# Mutating a nanobody against a DUF736 family protein

A leucine on a short helix stood out in the site examined here, with several nanobody side chains gathered around it. It belonged to the target, a DUF736 family protein from Alphaproteobacteria. All structures and effects on binding described below came from computation, and none from experiment.

Target sequence: MTTIGYVTKSQDIYKGKIKTITIDTEITIIDNLAQASGAAPDFIVLSGNFPIGTGRAKTASKTQRDYITLYFDSPDLPAHFFVNMIQDEQQDDPDAYVLIWDQKRQEPKT

Starting nanobody: QVQLVESGGSLVQPGGSLRLSCAASGREAPIDVVGWFRQAPGKEREFVAAIVEDVDFPNYADSAKGRFTLSRDNTKNTVYLQMNSLKPDDTAVYYCAAVGSRRRKGGSKRKLYWGQGTQVTVSS

Predicted complex (target, then binder):
């Protein structure tokens, strides 16, 4: 389990940064209004104005906590991966979120 | 908590143009994410376009690309849909939609607000 970034929520927009050895970019996460008419993802992840991923809102069944799963996949990325976006409990800011990569929580490819 | 009022729907000939307006008001205005949907008779409501405040990423359905343009007047809390080169297949009730963003103790959940709709008819 590795922290690879941070975002701050302002209304319905999350802004922050993701940094690994191969990826270092500011990101913006926006609500995908198109989801209301179909099975589209709940969020779009942008670097600048380029989409680099998507997100889905989740509720953990055991704790009933809300979190977001981000899926990064773009020709500008060296590989695709999943990231959990959860509230940063180390800060007394309800709008602060951490981005966590967990090797054991990568969803199956198919 | 947010009220959306569409206007500008009319009868036009094929190839014509219309501008739809969506004015937002209420306690959660201004709204960051606003867009348009449409529903033709006998069909499901479908996404047309969306815009996000302060984000240069306008999002259009394939049927709208190249013909429809979103714009915003933040001084009036109004979003516009400019529709050009209209076709009979564009005949529908057009709905404005917005994502409500309201911080509450114990968390917040996504809310969708809908207008009452404005009729667009494209016929010779």
């Amino acid at each position: 389990m590795t922290t690879i970034g941070y975002v701050t929520k302002s209304q319905d927009i999350y802004k922050g940064k993701i940094k690994t050895i191969t990826i270092d970019t500011e990101i913006t996460i926006i609500d995908n209004l198109a989801q209301a008419s179909g099975a589209a993802p709940d969020f779009i992840v942008l670097s600048g104005n380029f989409p680099i991923g998507t997100g889905r809102a989740k509720t953990a069944s055991k704790t009933q906590r809300d979190y977001i799963t981000l899926y990064f996949d773009s020709p500008d990325l060296p590989a695709h991966f999943f990231v959990n976006m959860i509230q940063d409990e180390q800060q007394d800011d309800p709008d602060a979120y951490v981005l966590i990569w967990d090797q054991k929580r990568q969803e199956p490819k198919t | 908590q947010v009220q959306l009022v569409e206007s500008g729907g009319s009868l036009v000939q094929p190839g014509g143009s219309l501008r739809l307006s969506c004015a937002a008001s209420g306690r959660e205005a201004p709204i960051d994410v606003v867009g348009w949907f449409r529903q033709a008779p006998g069909k499901e409501r479908e996404f047309v376009a969306a815009i996000v405040e302060d984000v240069d990423f306008p999002n259009y359905a394939d049927s709208a690309k190249g013909r429809f343009t979103l714009s915003r007047d933040n001084t009036k809390n109004t979003v516009y849909l400019q529709m050009n080169s209209l076709k009979p297949d564009d005949t529908a009730v057009y709905y404005c939609a917005a994502v409500g963003s309201r911080r509450r103790k114990g968390g917040s959940k996504r809310k969708l607000y809908w207008g009452q709709g404005t009729q667009v008819t494209v016929s010779s």

That leucine, target L33, met the binder's V33, F37, F47 and A50. Nearby, CDR2 lay against the target's I13, I30, I44, L46 and P51, while CDR3 reached its Q11, D31 and Q35.

Numbering is sequential along each chain, with no antibody scheme applied. All mutations were in the binder, and each variant was compared with the parent sequence, the best design up to that point.

## 1. V33->E/S101->H/R110->Q

The model suggested that V33->E/S101->H/R110->Q left affinity far lower than before. In the parent, CDR1's V33 lay against target L33, while in CDR3, S101 touched target Q11 and R110 formed a salt bridge with target D31. The variant could not be placed reliably on the target. A carboxylate beside a leucine may have been costly, but no single mutation could be blamed. The parent was kept.

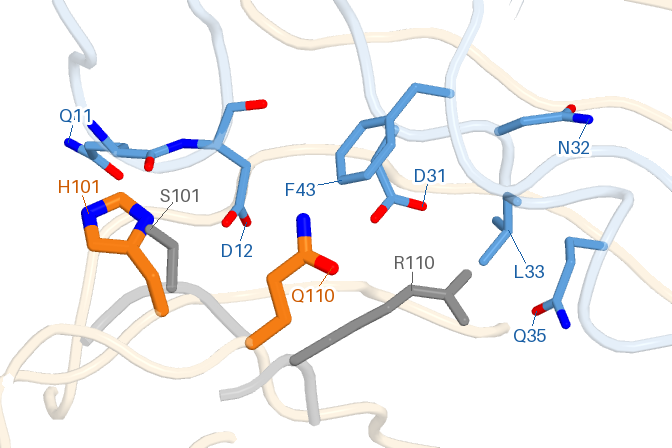
R110->Q and S101->H laid onto the parent's pose near target Q11, D31 and Q35, with old side chains gray, new ones orange and target residues blue. These views use one predicted model apiece and draw its polar contacts as dashes; some don't hold up in repeat predictions, and the text doesn't count them.

## 2. V55->D/S101->V/R110->Y

There was reason to expect that V55->D/S101->V/R110->Y made binding much weaker. Again no trustworthy pose emerged, and the variant was dropped. V55 in CDR2 had rested on target I30, a nonpolar partner that would offer aspartate little in return for shedding water. Both variants so far had also replaced binder S101 and R110, so the cause remained open.

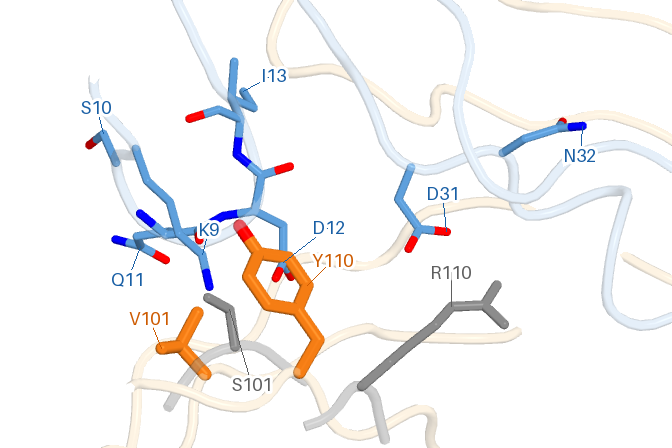
R110->Y and S101->V laid onto the parent's pose near target Q11, D12 and D31.

## 3. K109->P

When K109->P was applied to CDR3, predicted binding fell sharply. The lysine had no steady target partner, so lost contacts did not explain why the variant lacked a dependable pose. Proline restricts the backbone and removes an amide hydrogen, which may have disturbed the loop's shape. The lysine stayed.

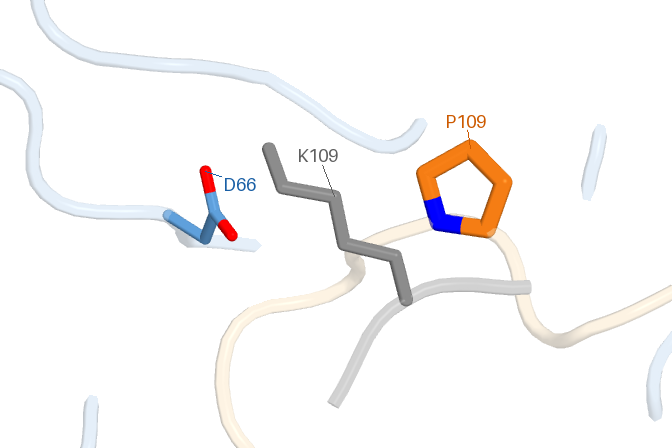
K109->P laid onto the parent's pose near target D66.

## 4. D54->I

Variant D54->I was predicted to be affinity-lowering. The CDR2 aspartate had only grazed target K15, whereas isoleucine pressed against both K15 and I13. However, binder V52 lost target I13, V55 shifted from target I30 to L46, and R110 lost its hydrogen bond to target Q35. Binder R102 gained contacts with target K9 and F43, but these apparently did not offset the displacement. The mutation was discarded.

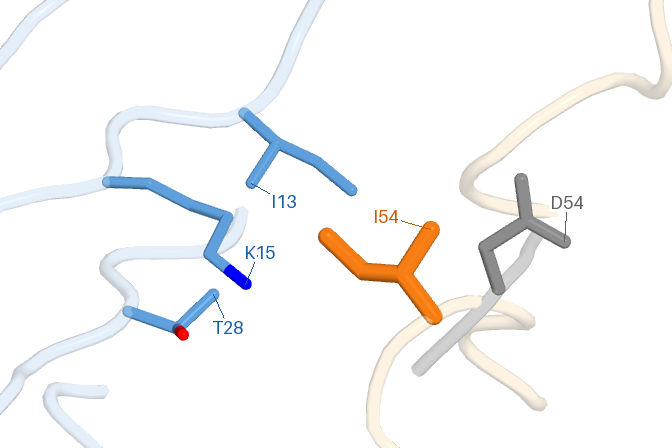
D54->I beside target I13, K15 and T28.

## 5. V99->I/G107->L

Once V99->I/G107->L was in the sequence, predicted affinity was higher. Both positions lay in CDR3. Isoleucine kept valine's contact with target D31 and also reached L33. G107 had lacked a steady partner, but leucine settled among the target's Y14, D66, Y67, I68 and Y97, with a backbone hydrogen bond to Y97. Binder L112 and W114 also came against target A36.

Covering more nonpolar surface plausibly explained the gain, although the share of each mutation was unknown. This variant became the parent sequence.

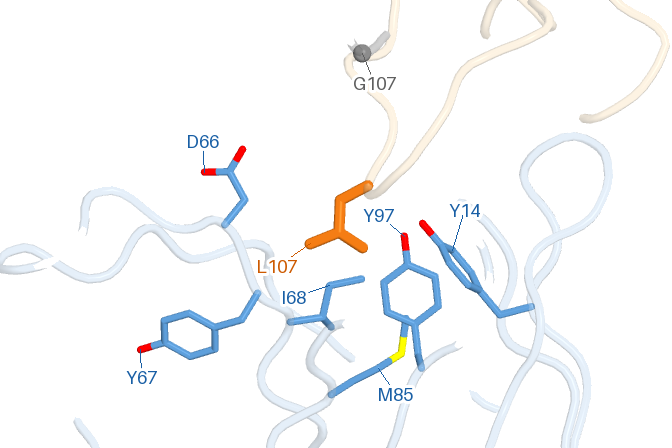
G107->L among target Y14, Y67, I68 and Y97, with the old binder laid onto the new pose.

## 6. F57->Y/R104->T

For F57->Y/R104->T, the computed effect on binding was about neutral. Tyrosine covered the same target patch as the CDR2 phenylalanine (I30, I44, L46 and P51), suggesting that the ring mattered more than the added hydroxyl. In CDR3, R104's backbone hydrogen bond to target K9 gave way to a faint touch from threonine. Neither mutation was retained.

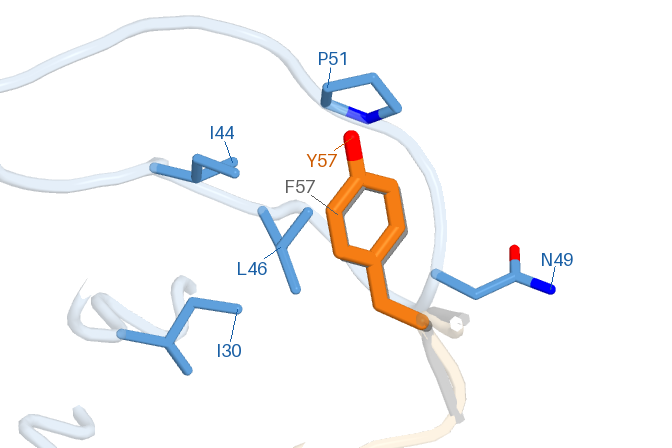
F57->Y against target I30, I44, L46 and P51.

## 7. P30->R/D54->I/K105->R

Modelling suggested that P30->R/D54->I/K105->R left affinity lower than before. Binder positions 30 (CDR1) and 54 had lacked steady partners; now both met target Q11, and I54 also reached I13. In CDR3, R105 rested on target P94 as lysine had. Meanwhile, binder F57 lost target I44, so added contact at the edge coincided with less on the hydrophobic patch. The parent stood.

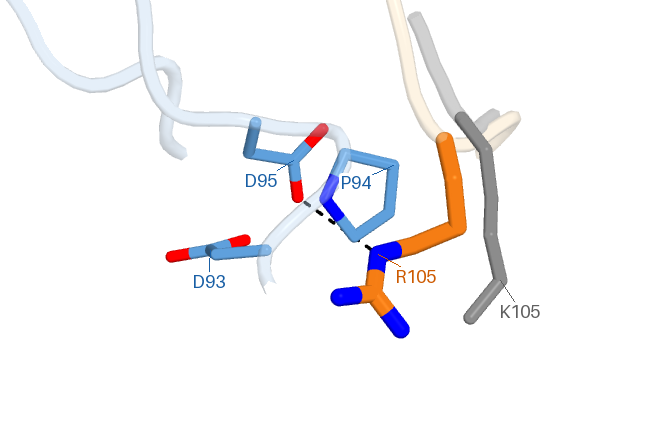
K105->R near target D93, P94 and D95.

## 8. V52->N

V52->N was expected to make binding neither stronger nor weaker. The CDR2 valine had touched target I13 and I30. Asparagine kept I30, gave up I13 and hydrogen-bonded to the backbone of target D31. Trading a nonpolar contact for a polar one seemed to break even, and valine was kept.

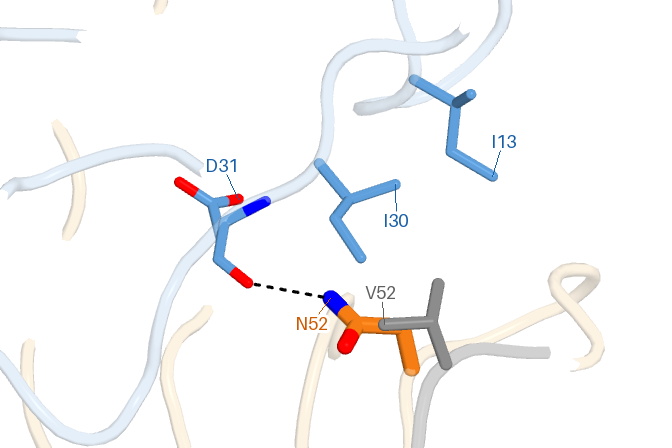
V52->N beside target I13, I30 and D31.

## 9. K105->R

With K105->R applied alone, predicted binding stayed flat. Both long, positive side chains leaned on target P94, and the guanidinium group found no new partner. The mutation was therefore unlikely to explain variant 7 by itself. It was not carried forward.

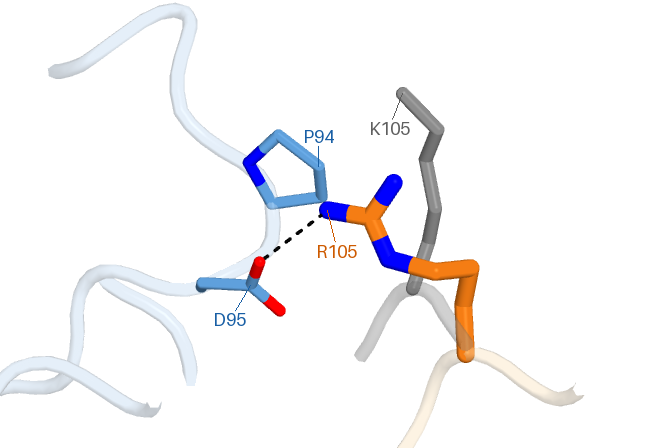
K105->R next to target P94 and D95.

## 10. D54->I

Variant D54->I, made this time on the parent carrying I99 and L107, was computed to be affinity-lowering. Isoleucine gained target Q11 and I13, but neighboring binder V55 lost target I30, as it had in variant 4. The new contact seemed to come at the expense of an existing one. This made D54->I the leading suspect in variant 7, and aspartate stayed.

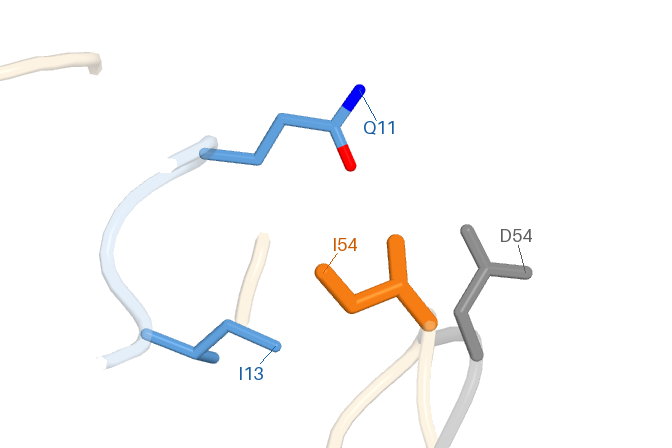
D54->I beside target Q11 and I13.

## 11. P30->R

Once P30->R was in the sequence, expected affinity was essentially unchanged. Proline had made no steady contact, and arginine merely brushed target Q11 and D12, forming no salt bridge. Binder R110 picked up target F43 without evident benefit. The mutation was set aside, leaving D54->I as the only part of variant 7 predicted to hurt by itself.

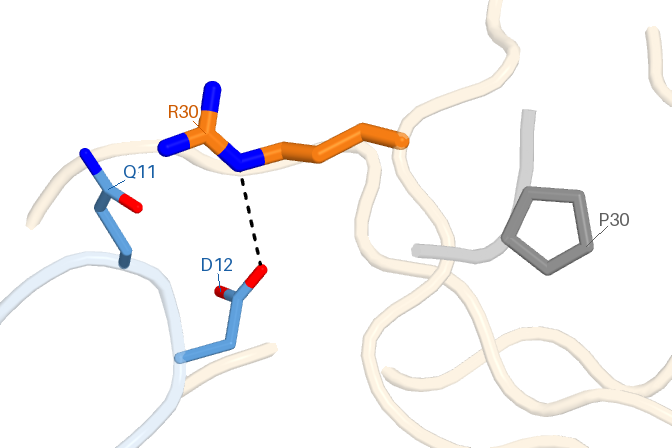
P30->R near target Q11 and D12, with the old binder laid onto the new pose.

## 12. V34->M/V52->H/G106->S

For V34->M/V52->H/G106->S, the predicted effect on binding was favorable. In CDR1, methionine only skimmed target L33, like the valine before it. H52 kept target I30 and exchanged I13 for a hydrogen bond to the D31 backbone. In CDR3, G106's backbone hydrogen bond to target K9 was replaced by serine's light contact with Y14.

These contacts did not explain the gain, particularly as asparagine had made the same exchange at position 52 without benefit. All three mutations entered the parent sequence.

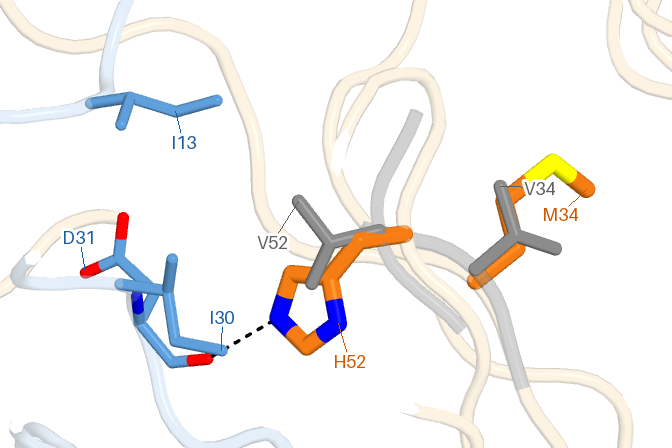
V52->H and V34->M, shown with target I13, I30 and D31.

## 13. M34->Y/D54->G/R110->K

The model indicated that M34->Y/D54->G/R110->K left affinity lower than before. Tyrosine remained at the fringe of target L33, and G54 hardly met target I13. R110 had by now formed salt bridges with both target D12 and D31; lysine kept the one with D31 and lay along Q35 and F43. Bulk at position 34, flexibility at 54 or the repositioned charge could each have contributed. The variant was dropped.

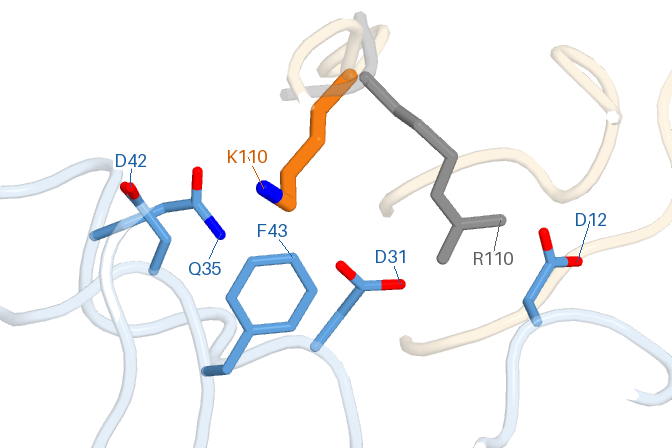
R110->K among target D12, D31, Q35 and F43.

## 14. N59->Y

There was reason to expect that N59->Y made binding weaker. The CDR2 asparagine had been marginally in contact with target N32 and I44. Tyrosine engaged both and hydrogen-bonded to the target's L33 backbone. Yet binder H52 lost its hydrogen bond to target D31, and F57 lost target I30. The large ring probably displaced its neighbors, outweighing even a new salt bridge from binder R104 to target D95. Asparagine was retained.

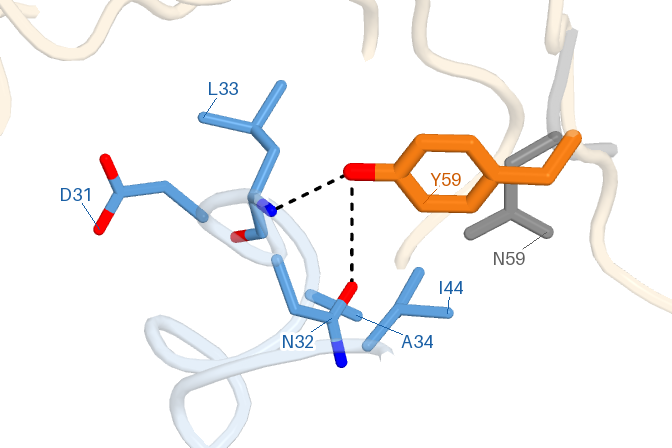
N59->Y beside target N32, L33 and I44.

## 15. D56->Y/S106->E/K109->R

When D56->Y/S106->E/K109->R was applied, modelled binding dropped steeply. Tyrosine lost the CDR2 aspartate's slight contact with target N49, and E106 stayed peripheral to target Y14. R109 preserved lysine's salt bridge with target D42 and added hydrogen bonding to Q35. However, binder F57 slid off target I30 and I44 toward N49, and V55 lost target I13. This loosening of CDR2 may have mattered most, though its cause was not isolated. The parent was kept.

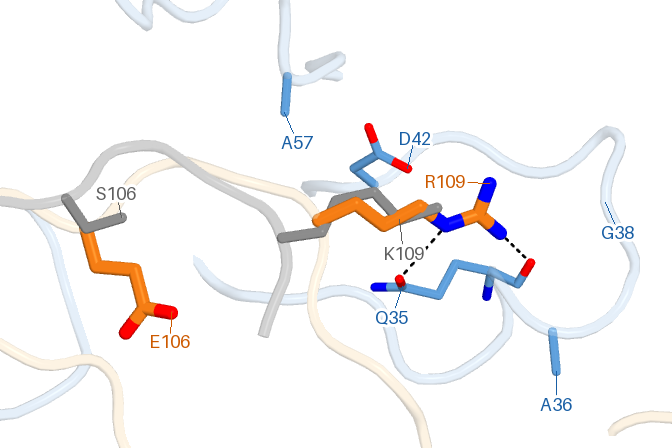
K109->R and S106->E, shown with target Q35, A36 and D42.

## 16. R110->G

Variant R110->G was predicted to be affinity-enhancing. It removed the salt bridges to target D12 and D31, and glycine made no steady contact of its own. The gains lay elsewhere in CDR3: I99 reached target Q35, R102 hydrogen-bonded to the backbone of target D12, and S106 formed a backbone hydrogen bond to target Y14. Binder D32 also no longer sat close to the like-charged target D12.

Removing the long side chain may have let the loop seat better, and exposed salt bridges often contribute little once desolvation is paid for. This variant became the parent sequence.

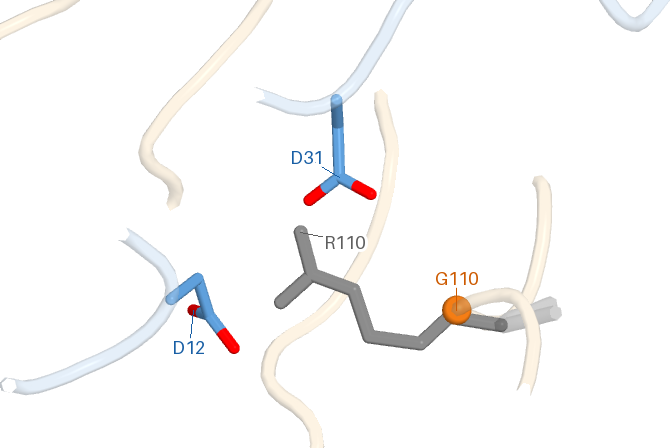
R110->G near target D12 and D31.

## 17. D54->I

Once D54->I was in the parent carrying G110, computed affinity was about unchanged. Isoleucine again turned glancing contacts with target Q11 and I13 into firm ones, while binder I99 lost target Q35. This time binder V55 kept target I30, which may explain why the earlier penalty disappeared. With no gain, the mutation was left out.

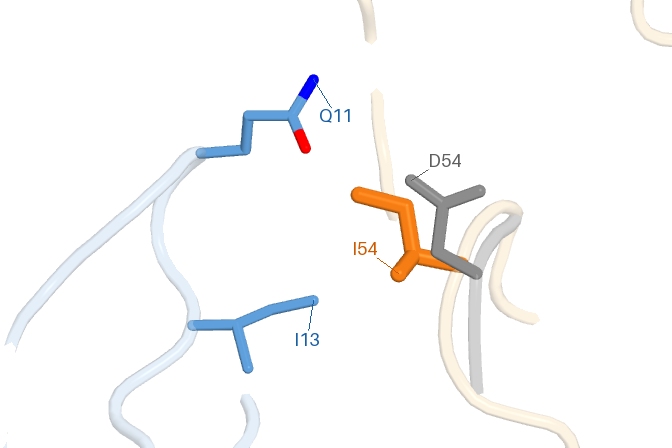
D54->I against target Q11 and I13.

## 18. D56->E/R102->K

For D56->E/R102->K, the predicted effect on binding was strongly unfavorable. Glutamate gained a hydrogen bond to target N49. In CDR3, lysine kept a backbone hydrogen bond to target D12 but lost arginine's bond to the D12 backbone and its salt bridge with D31. As in variant 15, binder F57 lost target I30 and I44, and V55 lost target I13. Both variants replaced D56, hinting that it helped position CDR2, although it was never changed alone. The variant was discarded.

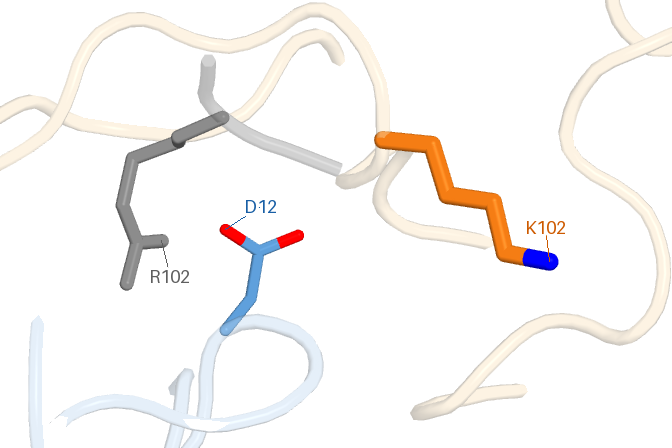
R102->K beside target D12, with the old binder laid onto the new pose.

## 19. F57->Y/S106->R/S108->T

The model suggested that F57->Y/S106->R/S108->T left affinity about where it was. Tyrosine again preserved the ring's contacts. S106 had touched target K9 and hydrogen-bonded to Y14 and Y97; arginine instead reached target P94 and formed a salt bridge with D95. In the same loop, T108 firmed up serine's weak contact with target D66. Binder R102 lost its bonds to target D12 and D31, while R104 gained a salt bridge with D12. These polar exchanges appeared to cancel, and the parent was retained.

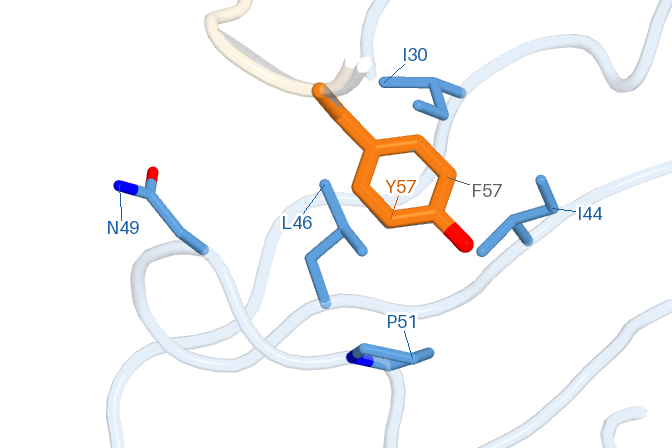
F57->Y over target I30, I44, L46 and P51.

## The resulting design

The best design was variant 16, carrying V34->M/V52->H/V99->I/G106->S/G107->L/R110->G. It was predicted to bind far better than the starting nanobody, with a confidently modelled interface.

Final nanobody: QVQLVESGGSLVQPGGSLRLSCAASGREAPIDVMGWFRQAPGKEREFVAAIHEDVDFPNYADSAKGRFTLSRDNTKNTVYLQMNSLKPDDTAVYYCAAIGSRRRKSLSKGKLYWGQGTQVTVSS

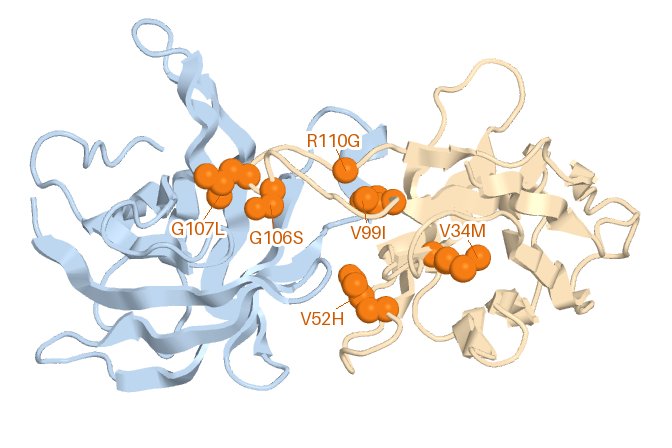
The whole final complex, with the target pale blue, the binder pale orange and side chains that differ from the start as orange spheres.

## What this target wanted from a binder

The predictions favored nonpolar cover over three target surfaces. The helix bearing L33, A34 and A36 was held by binder F37, F47, A50, A97, I99, L112 and W114. The patch of I30, I44, L46 and P51 suited an aromatic ring at binder position 57, either phenylalanine or tyrosine, with V55 alongside on I13 and I30. The surface around target Y67, I68, M85 and Y97 accommodated a leucine at binder position 107.

Polar contacts appeared more interchangeable. Binder H52 bonded to the target's D31 backbone, S101 to D12, R102 to D12 and D31, and S106 to Y14 and Y97. At binder position 110, the predictions preferred glycine to arginine despite the lost salt bridges.

They argued against proline at binder position 109 and tyrosine at 59, and showed no benefit from isoleucine at 54. Replacing D56 or S101, or placing an acid at binder position 33 or 55, also looked risky, though only combined mutations supported this. Above all, the predictions favored keeping CDR2 seated on target I30 and I44, since every variant seen to lose such a contact fared worse, whatever it gained elsewhere.